Reshaping a nanobody against a YdhG-like protein

The nanobody covers a largely helical surface of its target, a YdhG-like domain-containing protein from Bacteroidota. Phenylalanines lie among acidic side chains and glutamines on these helices, with loops at the margins. Everything said here about structure and binding comes from computational prediction, not from measurement.

The target sequence is: MGKKGAMPIFETVDDYIANQSEEAQGVLQELRAIIKEAVPDALELPNYKVPSFTLIRETKPEQQIMIAAYAKFISFYPFPAVVEQFEDELKDYKHGKGSVSFPFNKPLPKELIIKMIQFRKDEISNLN

The starting nanobody, 122 residues long, is: QVQLQESGGGLVQAGGSLRLSCAVSGSIFSNYVLGWYRQAPGKQREFVASITVGGLTFYRDSVKGRFTISRDNAKNTVYLQMNSLKPEDTAVYYCNALEMERSPFEPVERYWGQGTQVTVSS

Computed backbone of the complex, before any changes:
Amino acid sequence: MGKKGAMPIFETVDDYIANQSEEAQGVLQELRAIIKEAVPDALELPNYKVPSFTLIRETKPEQQIMIAAYAKFISFYPFPAVVEQFEDELKDYKHGKGSVSFPFNKPLPKELIIKMIQFRKDEISNLN
Amino acid sequence: QVQLQESGGGLVQAGGSLRLSCAVSGSIFSNYVLGWYRQAPGKQREFVASITVGGLTFYRDSVKGRFTISRDNAKNTVYLQMNSLKPEDTAVYYCNALEMERSPFEPVERYWGQGTQVTVSS
Repeated sequence: MGKKGAMPIFETVDDYIANQSEEAQGVLQELRAIIKEAVPDALELPNYKVPSFTLIRETKPEQQIMIAAYAKFISFYPFPAVVEQFEDELKDYKHGKGSVSFPFNKPLPKELIIKMIQFRKDEISNLN
Repeated sequence: QVQLQESGGGLVQAGGSLRLSCAVSGSIFSNYVLGWYRQAPGKQREFVASITVGGLTFYRDSVKGRFTISRDNAKNTVYLQMNSLKPEDTAVYYCNALEMERSPFEPVERYWGQGTQVTVSS
């Protein structure tokens, strides 16, 4: 049985990062390190043609957080409830319903990102 | 559907304590992230504290160490213990329920109480 839908453009998160601009690579590696600090055993996998991070083993790929590089910023996709919970702290960042933009020319807000990941991990644990 | 009713507000001297309660009815209490927000006159509503279904807590920096949020699933109640109160804590405090989310692309539902006044005098 073959796969349904489009295959990932990259094989590993390392490959994804290596194909980005030098500026994006630095910020992606920093964000990756923050995610691993918050969840040391997070699993890195392709999803929707972008890196995803499985926060709890054997949970569905579509529940996991994602990151993506663009020309001048990284999008972080922690899901809508996370963005709602941390709306006050996100006022200085462009954000959508389930995404936050981190521009390359501004330091990553490490403590906030860790809180967002912890919140999402707890949410995934209780979605059943 | 979900209804939230706050209690325990009042007037207290600076340095004093109050305990706010919020009774949650009309839906399954254990499926919500519960929280407290506050709004002083002429200011935007601001986050104070929240507690997840799994018991993980988050606090606004200015209340960390002074305020404690807790939940009692058996009583369908969330609490905010407020210690070492300061005049700048004066506000209407709102209980809030936030629905857990499964999809990155769908909006989440929030439910609010009517609010309870907390006034801290110097």

Residues are numbered sequentially along each chain, not by an antibody scheme. Of the binder's three loops, CDR1 touches target Phe119, CDR2 follows the target helix from Lys115 to Asn126, and CDR3 spans the target regions around Pro80 and Leu127. Each variant is made from, and compared with, the working design, meaning the best one so far.

With G54Q and F58R, both in CDR2, the binder is predicted to hold the target far less firmly. Binder Gly54 originally hydrogen-bonds through its backbone to target Asp122, while binder Phe58 rests against target Phe86, Lys115 and Phe119. The variant cannot be placed reliably. A charge beside two aromatic rings may be costly, as may a side chain where glycine has none, but the effects cannot be separated. The starting design stays.

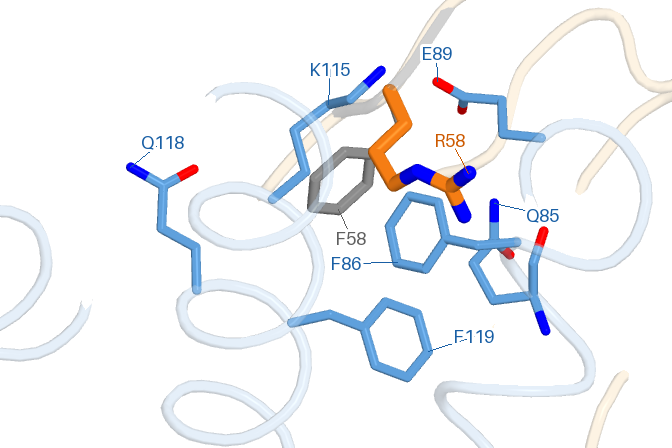
F58R is laid onto the earlier pose near target Phe86, Lys115 and Phe119, with the old side chain gray, the new one orange and target residues blue. Each close-up shows one of several predicted models, with close polar atoms joined by dashes; a bond that most other predictions lack is treated as absent in the text.

Once F58L is made, the binder is expected to grip the target far more loosely than the working design does. Leucine keeps the position hydrophobic, yet no dependable binding arrangement emerges. This suggests that target Phe86, Lys115 and Phe119 need the size and flat shape of the phenyl ring as well as its nonpolar character. Phe58 is retained.

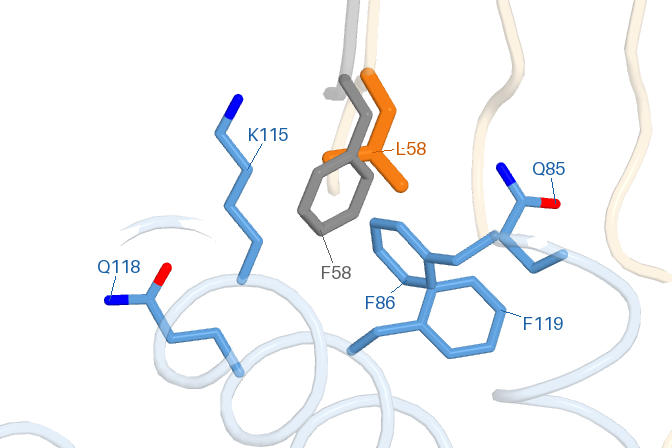
F58L is shown with target Phe86, Lys115 and Phe119.

With V33L in CDR1, the binder is expected to bind much less tightly. Binder Val33 lies against target Phe119, whereas the leucine variant has no well-defined placement. Leucine is one carbon larger and branches farther from the backbone, so crowding is a plausible cause. The change is dropped.

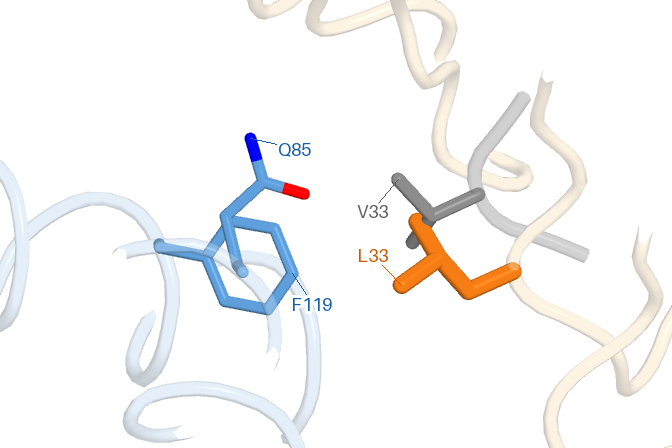
V33L appears beside target Gln85 and Phe119.

The E101D variant, altered in CDR3, shows improved predicted binding. Binder Glu101 touches target Pro80 and hydrogen-bonds through its backbone to target Glu123. Aspartate keeps both interactions, adding contact with target Phe79 and a backbone hydrogen bond to target Arg120. Binder framework residue Phe47 also gains contact with target Gln85. Since the charge is the same, the benefit probably comes from how the loop seats its backbone. This variant becomes the working design.

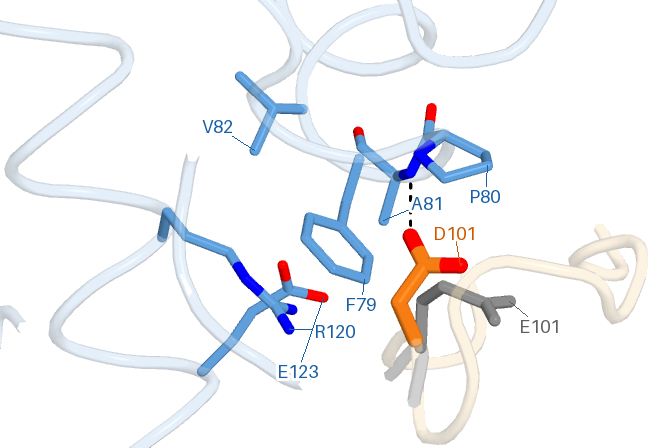
E101D is shown among target Phe79, Pro80, Arg120 and Glu123.

Modelling suggests that R110E, in CDR3, greatly hinders recognition of the target. Binder Arg110 lies against target Glu84, forming a salt bridge with its side chain and a hydrogen bond to its backbone. With the charge reversed, no trustworthy complex is found. An attraction has probably become a repulsion between two carboxylates, and the working design keeps its arginine.

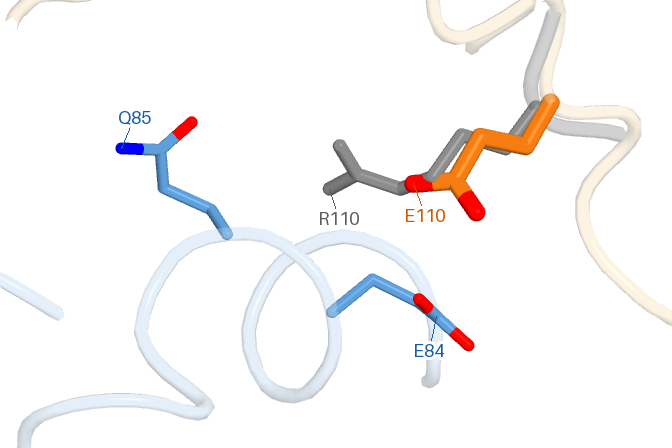
R110E is laid onto the earlier pose beside target Glu84 and Gln85.

One would expect the variant combining G55Y in CDR2 and M100I in CDR3 to bind more tightly than the working design. Binder Gly55 only grazes target Asp122, and tyrosine finds no consistent partner. Binder Met100 contacts target Asn126 and Leu127, and isoleucine holds these while also meeting target Glu123. Binder Val108 picks up target Glu84 as well. The contacts point toward a good fit for the branched isoleucine, although neither change is tested alone. Both are carried forward.

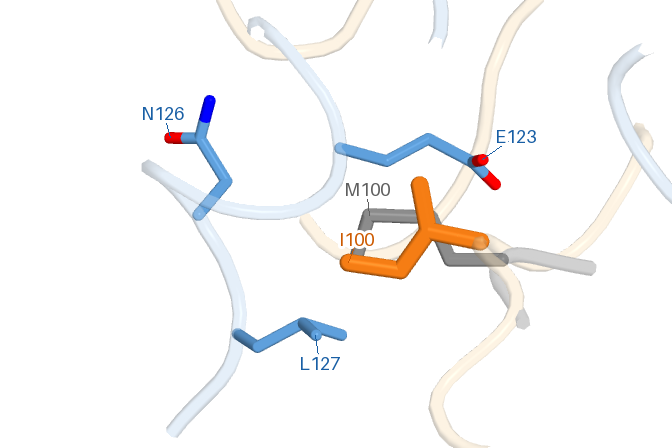
M100I is shown with target Glu123, Asn126 and Leu127.

With T52V in CDR2 and I100S in CDR3, the modelled binder holds the target much less firmly. Valine matches the shape of binder Thr52 and still touches target Phe119 and Asp122, but lacks the hydroxyl for the hydrogen bond to Asp122. Binder Ser100 hydrogen-bonds to target Glu123 and keeps Leu127, but loses Asn126. Backbone hydrogen bonds also vanish from binder Phe47 to target Asp88 and from binder Asp101 to target Glu123. Either change could be responsible, and neither is kept.

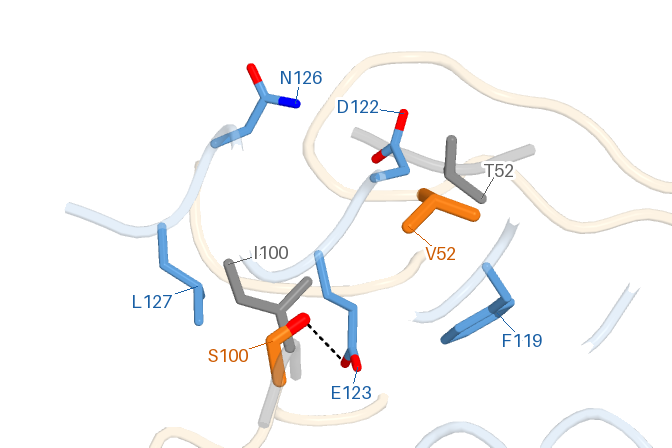
T52V and I100S appear with target Phe119, Asp122, Glu123, Asn126 and Leu127.

Once L56I in CDR2 and R102K in CDR3 are made, the predicted grip is looser. Binder Leu56 rests on target Gln118, whereas isoleucine meets Asp122, a turn farther along the helix. Binder Lys102 touches target Leu127 just as arginine does. These modest differences do not clearly explain the loss, and the pair is set aside.

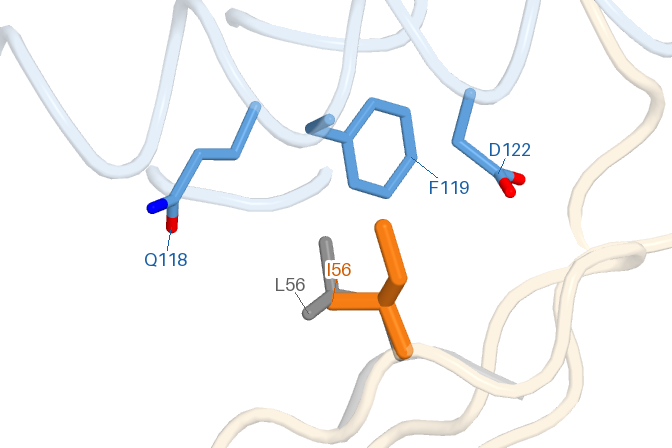
L56I is shown near target Gln118, Phe119 and Asp122.

With I100F and D101Y, the binder is expected to bind less tightly. Binder Phe100 retains target Glu123 and Asn126 but loses Leu127. In the working design, binder Asp101 sits against target Pro80 and Ala81, hydrogen-bonds to the Ala81 backbone, and uses its own backbone to bond to target Arg120 and Glu123. Tyrosine merely brushes target Arg120, Glu123 and Leu127. Binder Leu98 also loses target Ala81, although binder Arg110 engages target Glu84 more fully. Two adjacent rings may be too bulky for this part of CDR3, and both are discarded.

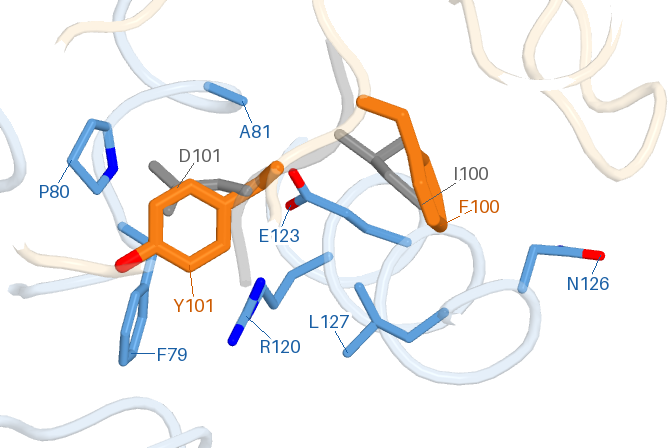
D101Y and I100F are shown among target Pro80, Ala81, Arg120, Glu123, Asn126 and Leu127.

The variant with L56V and F58W shows sharply reduced predicted binding. Beforehand, binder Leu56 covers target Gln118 and binder Phe58 meets target Phe86, Lys115 and Phe119. Afterward, the binder's position is too uncertain to assign contacts. Tryptophan may be too large for a site that suits phenylalanine, though the shorter valine could also contribute. The working design is unchanged.

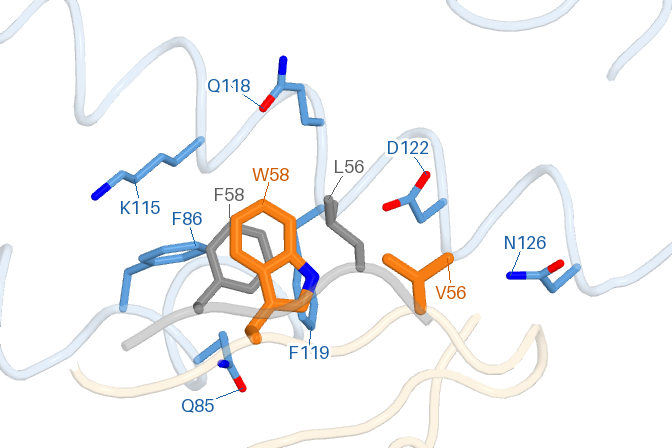
F58W and L56V appear with target Phe86, Lys115, Gln118 and Phe119.

Modelling suggests that V53F in CDR2, together with P104M in CDR3, hinders recognition. Binder Val53 touches target Asn126 and binder Pro104 touches target Phe79, but neither replacement keeps a stable contact. The binder shifts, bringing its Tyr32 to target Phe119, Asp122 and Glu123. In exchange, binder Gly54 loses its hydrogen bond to target Asp122, and binder Leu98 and Ile100 leave target Ala81 and Glu123, respectively. The new contacts apparently fail to repay these losses, and the variant is dropped.

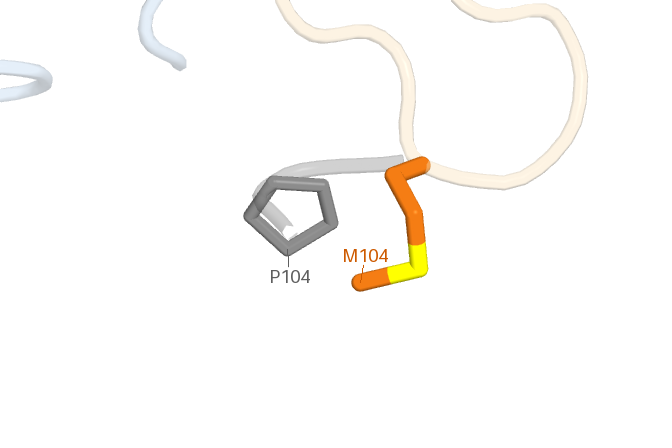
P104M is shown with the old binder laid onto the new pose and no target residue close enough to draw.

One would expect the variant with V33S and P104T to bind more weakly than the working design. Binder Ser33 preserves valine's contact with target Phe119 and adds a hydrogen bond to target Gln85, while binder Thr104 loses target Phe79. Again the binder shifts. Its Ile100 trades target Glu123 and Asn126 for Ala81 and Phe119, its Leu98 leaves target Ala81, and its Phe47 settles against target Asp88. An extra hydrogen bond need not help when the surrounding packing is rearranged. Neither change is adopted.

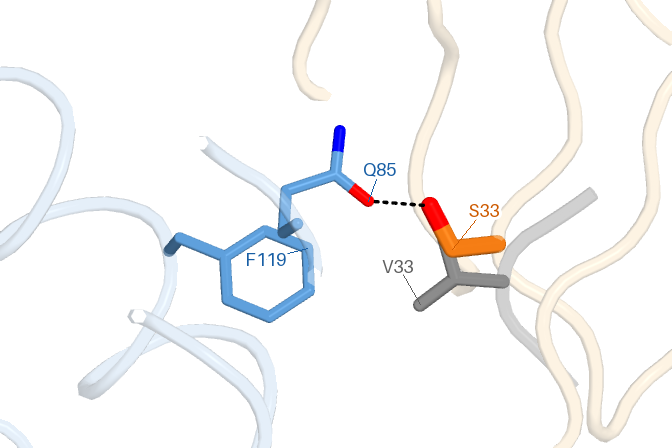
V33S is shown beside target Gln85 and Phe119.

With L98V and E106Q, both in CDR3, the binder is predicted to hold the target far less firmly. Binder Leu98 lies across target Ala81, Glu84 and Gln85, while the shorter valine scarcely reaches the first two. Binder position 106 has no lasting target contact in either form. Lost packing is therefore the likelier cause, although an effect of removing the charge cannot be excluded. The working design stands.

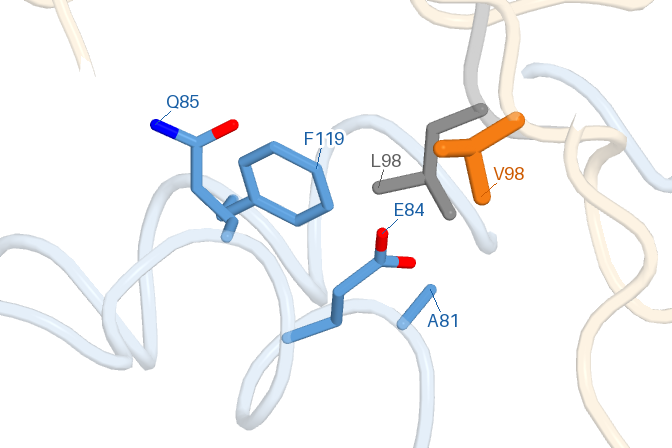
L98V appears with target Ala81, Glu84, Gln85 and Phe119.

Once L56I and S103A are made, the binder is expected to grip about as tightly as the working design does. Binder position 56 again exchanges target Gln118 for Asp122, and binder position 103, in CDR3, only skims target Phe79 as either serine or alanine. Isoleucine thus seems tolerable in this setting, and the serine hydroxyl dispensable. Without a gain, the pair is not carried forward.

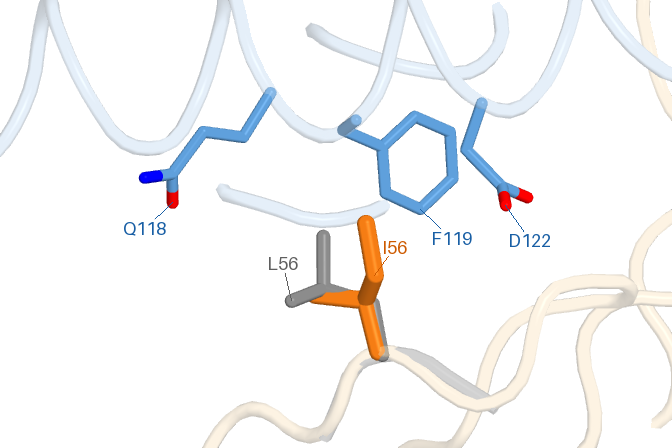
L56I is shown alongside target Gln118, Phe119 and Asp122.

With R102K alone, the binder is expected to bind about as tightly as before. Lysine preserves the positive charge and the contact with target Leu127, and binder Arg110 gains a hydrogen bond to the backbone of target Glu84. R102K and L56I each appear harmless in separate variants despite their predicted cost together, a hint that conservative changes do not simply add up. Arg102 stays.

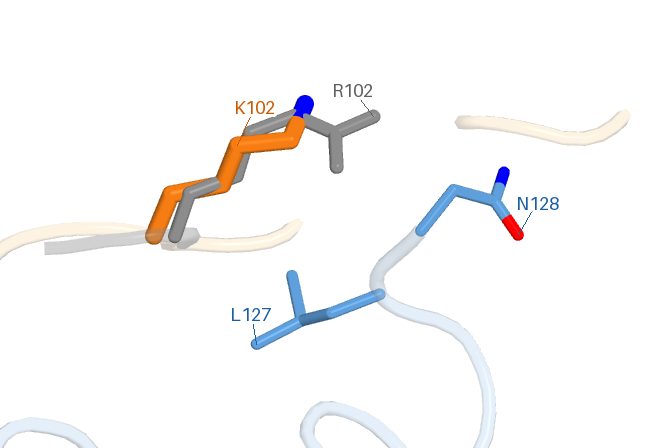
R102K appears beside target Leu127 and Asn128.

The variant with D101Q and P104Y shows improved predicted binding. Binder Gln101 keeps aspartate's contacts with target Pro80 and Ala81 and its hydrogen bonds to target Ala81, Arg120 and Glu123, so a negative charge seems unnecessary here. Where binder Pro104 meets only target Phe79, tyrosine spreads across target Tyr77, Phe79, Pro80 and Gly98 and hydrogen-bonds to the Gly98 backbone. A ring with a polar tip suits this aromatic patch and plausibly explains the gain, though its effect is not isolated. Both changes are kept.

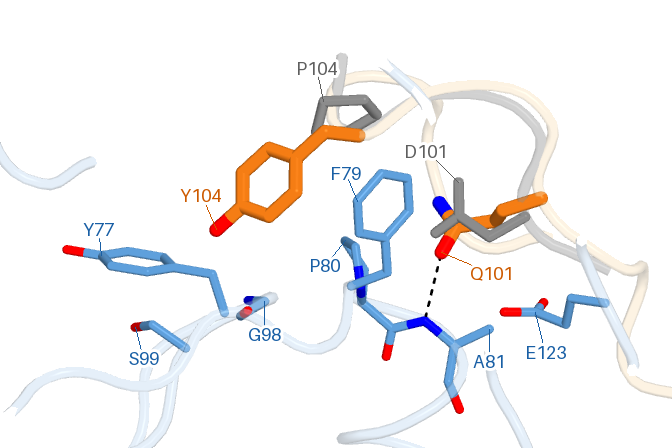
D101Q and P104Y are shown among target Tyr77, Phe79, Pro80, Ala81, Gly98 and Glu123.

This last variant is the best design overall. It differs from the start by G55Y, M100I, E101Q and P104Y, and is predicted to bind far better, with a confidently modelled interface.

Its sequence is: QVQLQESGGGLVQAGGSLRLSCAVSGSIFSNYVLGWYRQAPGKQREFVASITVGYLTFYRDSVKGRFTISRDNAKNTVYLQMNSLKPEDTAVYYCNALEIQRSYFEPVERYWGQGTQVTVSS

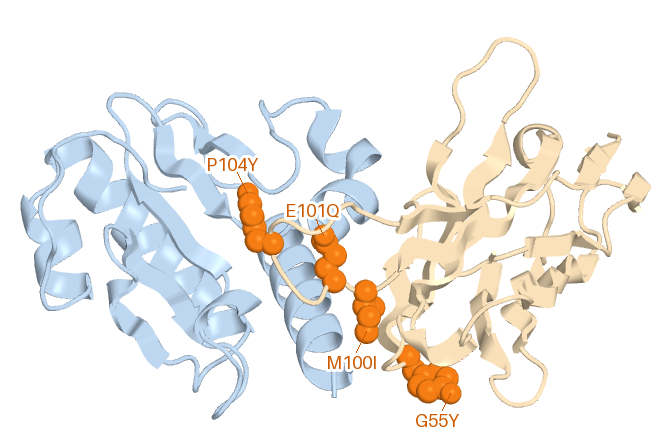
The final complex is shown with the target pale blue, the binder pale orange and the side chains that differ from the start as orange spheres.

The predictions favor a binder that fits closely around target Phe119, with phenylalanine at binder position 58 and a compact valine at 33. Nearby, binder Thr52 and the backbone of Gly54 supply hydrogen bonds to target Asp122. Against the target helix bearing Ala81 and Glu84, they favor leucine's reach at binder position 98 and a positive arginine at 110. Replacing Phe58, enlarging Val33 and reversing the charge of Arg110 are best avoided, and shortening Leu98 or removing the Thr52 hydroxyl also looks risky.

The room for predicted improvement appears to lie mainly in CDR3, although much of the evidence comes from paired changes. The favored loop has isoleucine at 100 against target Glu123, Asn126 and Leu127, glutamine or aspartate at 101 with its backbone bonded to target Arg120 and Glu123, and tyrosine at 104 over target Tyr77 and Phe79. The predictions discourage aromatic rings at both binder positions 100 and 101, and replacements at 104 that give up contact with target Phe79.